The starting design was a 90-residue minibinder, modelled with three strands and a helix lying against its target, an anti-sigma factor antagonist from Bacillota. All structures and outcomes here were computed, not measured in a laboratory.

Target sequence: MLKVGVFVARGVCRVVLNGELDVETVAQFKEVVGKIRECTLEVDMSGVSFIDSTGLKSLLDINNEWRQKGGKMLILRPQPDVAEVMRLVGLDRLLEQSTAPAGEEREE

Starting binder sequence: SSGGLEVVNIEKKIIERKGNEVKGLLTLYLIYKGKKLEPYYFPFPVNKGDLEESKKKIKLSVREFAKEQNLSEKAFEYLLSKILEVVEKV

A model of the two together, with the target as the first chain:
Amino acid sequence: MLKVGVFVARGVCRVVLNGELDVETVAQFKEVVGKIRECTLEVDMSGVSFIDSTGLKSLLDINNEWRQKGGKMLILRPQPDVAEVMRLVGLDRLLEQSTAPAGEEREE
Amino acid sequence: SSGGLEVVNIEKKIIERKGNEVKGLLTLYLIYKGKKLEPYYFPFPVNKGDLEESKKKIKLSVREFAKEQNLSEKAFEYLLSKILEVVEKV
């Protein structure tokens, strides 16, 4: 089960996820993201308790889409076990781009 | 029959055990019809108190991978059986 919240301000869209991002929920997540026009996409994963291979691929695909548009995607507050999975599968660059010092990118 | 799929190796890493819930990552090294595939990263939860529900989710995830890689039905079934063998024993 996945609940998705959307908040927009100053060219930034924050998508807040609660639940599981997996084969059963990725379609719901992608449907919401497909409507987003903002150059910066923030995906708050603090409420994500589990991510499977389909969920991981969705994050990579969406990141590629934003980069191709000249924008960026940031992953906020992944839980320790989810973050470990992401690092183990080689998504460290996605995590690293999302840990830029607070305030520098969000102020603009 | 493996349907042309060889599972060269499966690496398992347990990330968290909490009650009956086990979270981990399998990394599967695969050859399909003689071609080496990129490693298949398979994160899982398994609830030892409800293995049938866990297996349903696993089957769905493996089906999606099989579609993406154009695996034959026999290759899908073989891959699924190998994953389930490992996950059932965590």

On the binder's first two strands, Lys13, Ile15, Lys23 and Leu25 faced the target helix carrying Asp81, Glu84, Val85, Leu88 and Val89. On the third strand, Tyr41 touched target Val89, while Pro43 and Pro45 lay against the target loop around Phe50. From the binder's helix, Leu60 and Glu64 reached target Val23, and Glu68 paired with target Lys57.

The first variant combined K13R and Y41L. Binder Lys13 had formed a salt bridge with target Glu84 and rested against Leu88, next to Tyr41's contact with Val89. For this pair, predicted binding to the target was far lower. The binder could not be placed reliably, so no contacts explained the loss, and neither mutation could be singled out.

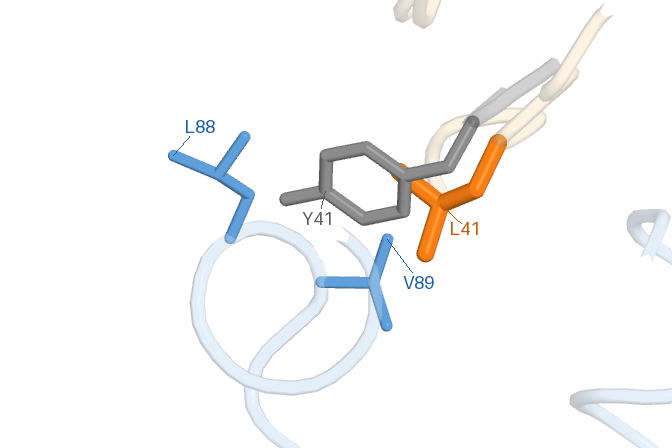
Y41L is shown near target Leu88 and Val89, with the old side chain gray, the new one orange and target residues blue. Dashes in these pictures mark polar contacts in a single prediction; the discussion ignores those that don't recur across predictions.

L60K replaced a leucine on the binder's helix that had touched target Val23 and Glu24. For this variant, the computed affinity held steady. Lys60 kept the Val23 contact and formed a salt bridge with Glu24, while binder Pro43 gained a contact with target Ile51. The new charge pair may only have repaid the cost of taking both groups partly out of water. The starting design remained the current lead.

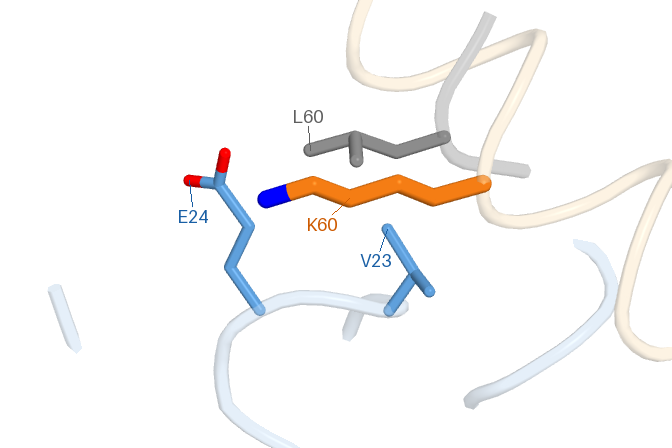
L60K is shown with target Val23 and Glu24.

S61Y changed the neighbouring serine, which had only grazed target Val23, Asp52 and Ser53. The mutation was predicted to leave the binder holding the target far more tightly. Tyr61 hydrogen-bonded to target Asp22 and lay against Asp22, Val23, Phe50 and Asp52, although binder Glu68 lost its packing against target Lys57. The ring probably filled space between two target loops that serine could not span. This variant became the current lead.

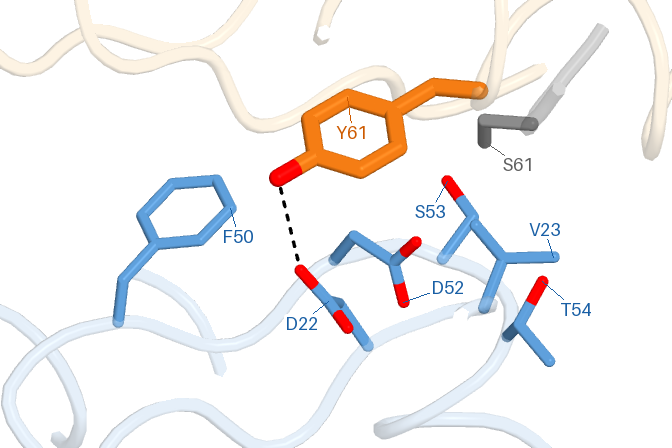
S61Y is shown among target Asp22, Val23, Phe50 and Asp52.

F42S removed an aromatic ring from the third strand, where it had made only glancing contact with target Ser53. For F42S, modelled binding was far lower, and no dependable arrangement of the complex emerged. So faint a contact could hardly explain this. Because side chains alternate between the faces of a strand, Phe42 may instead have supported the binder's own fold, holding Tyr41 and Pro43 in place.

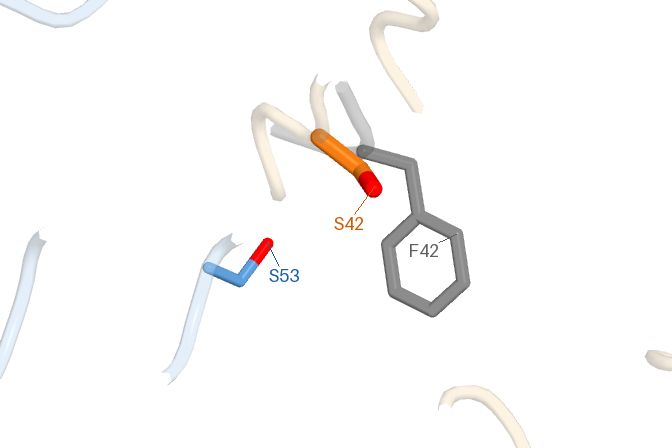
F42S is shown near target Ser53, with the variant laid onto the earlier design's pose.

E16S replaced a first-strand glutamate that had sat close to another negative charge, target Asp81. For the E16S variant, the predicted affinity improved. Ser16 scarcely reached Asp81, so the gain probably came from relieving repulsion. The mutation joined S61Y in the current lead.

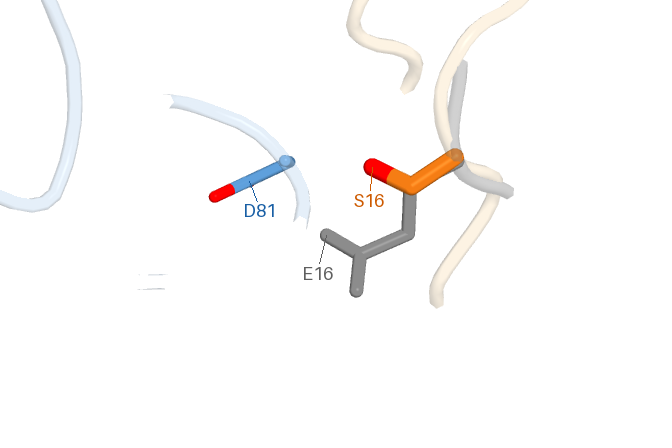
E16S is shown beside target Asp81.

E64Q neutralized a glutamate on the binder's helix that had leaned on target Val23. In the prediction, it left the binder holding the target about as tightly. Gln64 kept the same contact, suggesting that the charge mattered little beside this nonpolar residue. The mutation was not kept.

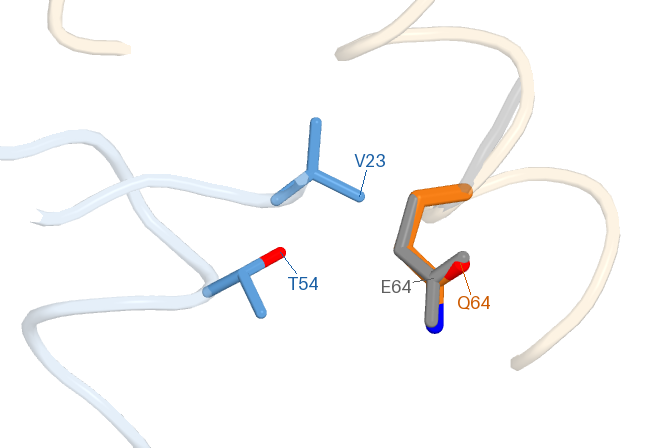
E64Q is shown with target Val23 and Thr54.

K23R altered the second-strand lysine that had formed a salt bridge with target Asp81 and a hydrogen bond to the backbone of Ser49. For K23R, computed binding was lower. Arg23 retained both interactions, and binder Ser16 even gained a hydrogen bond to Asp81, so the contacts did not explain the decline. Lysine stayed in the current lead.

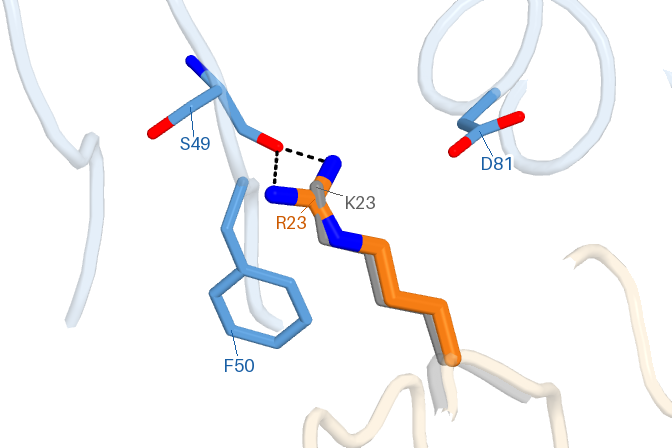
K23R is shown with target Ser49, Phe50 and Asp81.

Y41F and Y61K came together. Binder Tyr41 had touched target Val89, while Tyr61 had hydrogen-bonded to Asp22 and nestled against Val23, Phe50 and Asp52. For this variant, the expected affinity declined sharply. Phe41 still met Val89, but Lys61 kept only Val23 and Asp52, and the binder's own Lys57 lost its salt bridges to target Asp22 and Glu24. These losses pointed toward Y61K as the likelier cause, although neither mutation was tried alone.

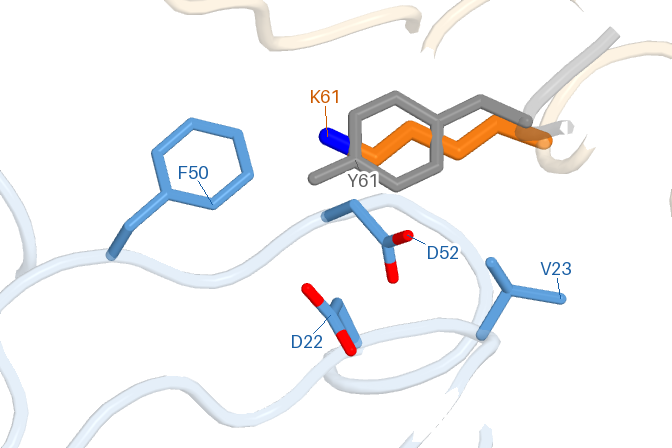
Y61K is shown among target Asp22, Val23, Phe50 and Asp52.

P43Q replaced the third-strand proline seated against target Phe50, Asp52, Ser53 and Val85. It was predicted to leave the binder holding the target far less tightly. Gln43 still touched Phe50, Asp52 and Val85 and hydrogen-bonded to the Ser53 backbone, so the contacts offered no clear cause. Proline's compact, rigid ring may have suited this partly hydrophobic site better than a flexible polar chain.

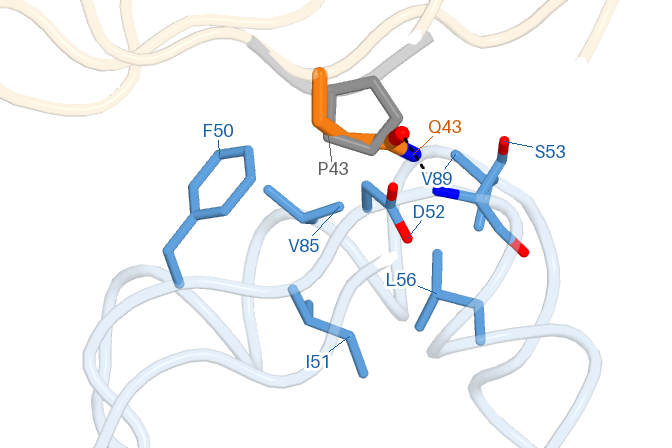
P43Q is shown with target residues including Phe50, Asp52, Ser53 and Val85.

F42L returned to binder Phe42, which had no consistent contact with the target in the current lead. For F42L, predicted binding was steady. Leu42 merely brushed target Ser53. Set beside F42S, this suggested that the position needed hydrophobic bulk, perhaps for folding, but not necessarily an aromatic ring. Phenylalanine was retained.

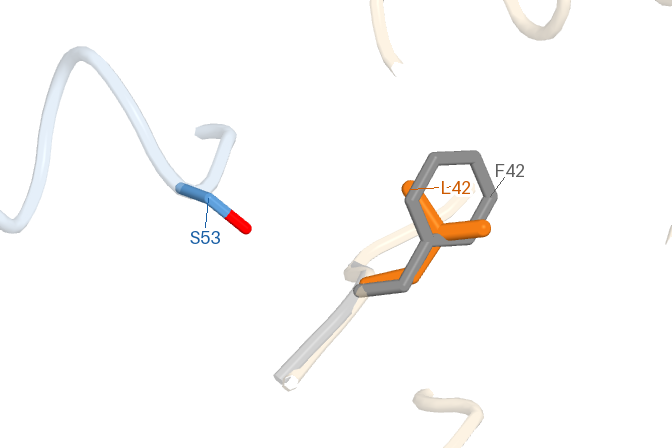
F42L is shown near target Ser53.

E64F put an aromatic ring where the binder's glutamate had rested on target Val23. For the E64F variant, the modelled affinity held steady. Phe64 touched target Thr54 as well as Val23, but may have been too exposed for the added contact to count. The current lead was unchanged.

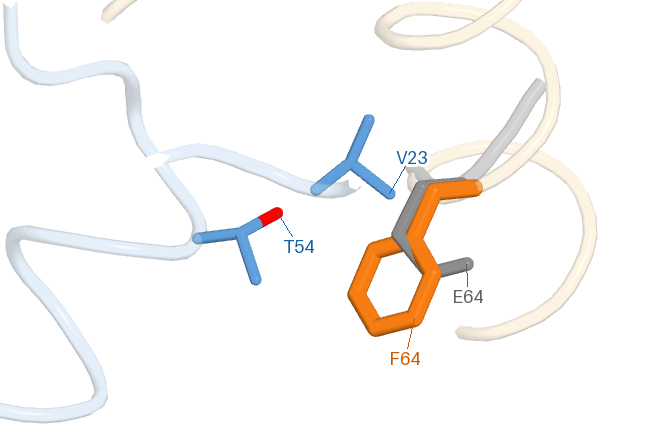
E64F is shown with target Val23 and Thr54.

E68D shortened a glutamate on the binder's helix that by then only skimmed target Lys57. The computed result left the binder holding the target about as tightly. Asp68 made no lasting contact with the target, and giving up so marginal an interaction apparently cost little. The mutation was not carried forward.

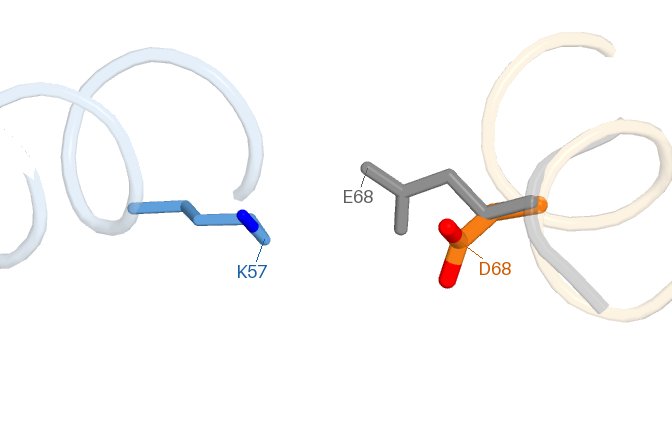
E68D is shown near target Lys57.

The next variant paired P45K with E68L. Binder Pro45 had lain against target Phe50, and Glu68 had been in faint contact with target Lys57. For this pair, predicted binding was higher. Lys45 kept the Phe50 contact and added a salt bridge to target Glu20, while Leu68 had no regular partner on the target. Lysine can lay its hydrocarbon stem against a ring while its tip reaches an acid, which plausibly explained the gain, but a contribution from E68L could not be excluded. Both mutations entered the current lead.

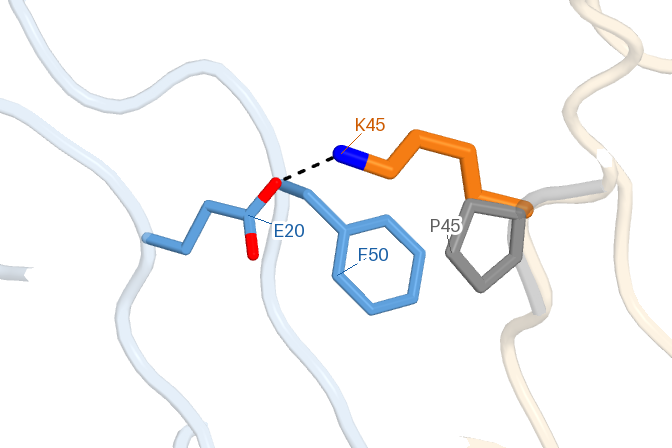
P45K is shown with target Glu20 and Phe50.

Y41L was then tried alone. Binder Tyr41 had touched target Val89 and, in the current lead, made a backbone hydrogen bond to Ser53. For the Y41L variant, the computed affinity held steady. Leu41 preserved both interactions, although binder Lys13 lost its salt bridge to target Glu84. Leucine apparently served as well as tyrosine against Val89. This cast suspicion on K13R, or on the combination, in the first variant, though the intervening mutations might have cushioned Y41L here. Tyrosine stayed.

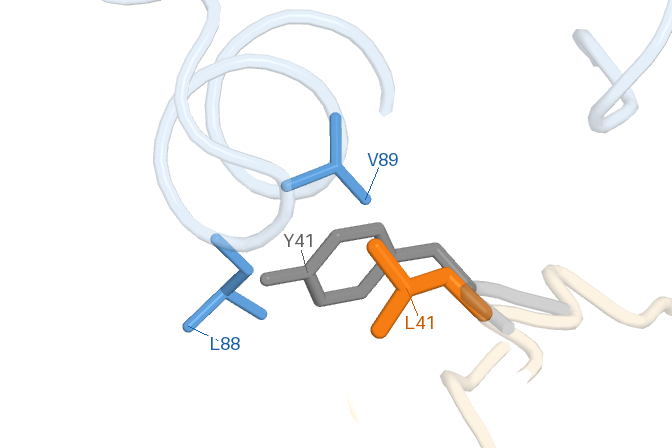
Y41L is shown beside target Leu88 and Val89.

K57A trimmed the lysine on the binder's helix that had formed salt bridges with target Asp22 and Glu24. It was expected to leave the binder holding the target far less tightly. Ala57 lost both bridges and only just reached target Val23, while binder Lys13 lost its contact with target Leu88. A positive charge between the two acids had probably anchored the helix to this loop.

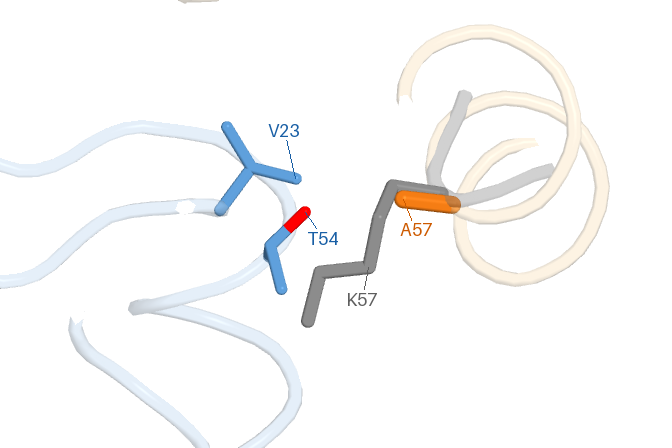
K57A is shown near target Val23 and Thr54, with the old binder laid onto the new pose.

K13Y was combined with E64N. Binder Lys13 had paired with target Glu84 and touched Leu88, and Glu64 had rested on target Val23. For this pair, modelled binding was steady. Tyr13 hydrogen-bonded to Glu84 and still met Leu88, while Asn64 kept Val23 and added a hydrogen bond to target Thr54. Binder Tyr41 lost its backbone hydrogen bond to target Ser53. Gains and losses may have cancelled, or each may have been small, and neither mutation was kept.

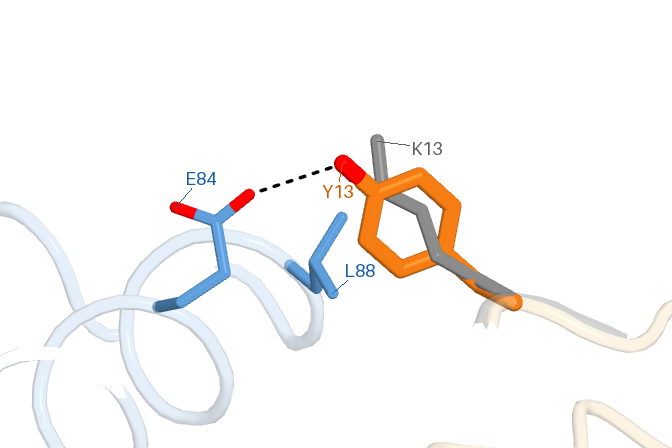
K13Y is shown with target Glu84 and Leu88.

The best design overall carried E16S, P45K, S61Y and E68L. Its predicted binding was far better than that of the starting design, and its interface was modelled with confidence.

Final binder sequence: SSGGLEVVNIEKKIISRKGNEVKGLLTLYLIYKGKKLEPYYFPFKVNKGDLEESKKKIKLYVREFAKLQNLSEKAFEYLLSKILEVVEKV

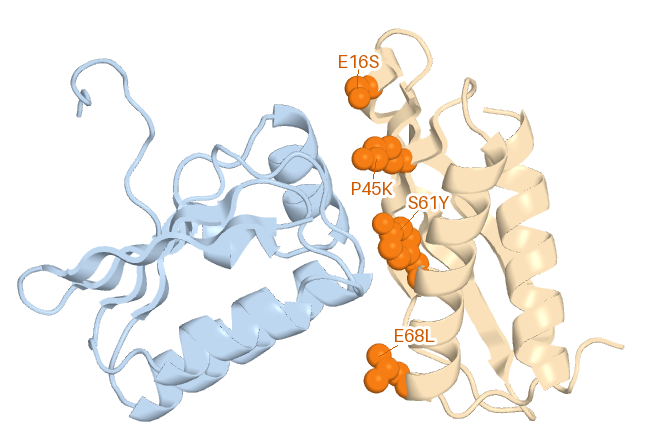
The whole final complex is shown with the target pale blue, the binder pale orange and the side chains that differ from the start as orange spheres.

Taken together, the predictions favored a binder that met this target's acidic residues with positive charges and covered the hydrophobic patches between them. The clearest preferences were for tyrosine at binder position 61, between target Asp22 and Phe50, lysine at 57, paired with target Asp22 and Glu24, and proline at 43, against target Phe50 and Val85. Lysine was preferred over arginine at 23, facing target Asp81. Lysine at 45, facing target Glu20, was favored in combination with E68L.

Binder Ile15 and Leu25 covered the target helix around Val85 and Leu88 but were never varied. Position 41 accepted tyrosine or leucine in the final background, and position 13 accepted tyrosine alongside E64N. Positions 60, 64 and 68 tolerated changes, and added contacts at 60 and 64 brought no clear gain. The predictions argued against an acid at binder position 16 near target Asp81, a small polar residue in place of hydrophobic bulk at 42, glutamine at 43, and giving up either the charge at 57 or the tyrosine at 61.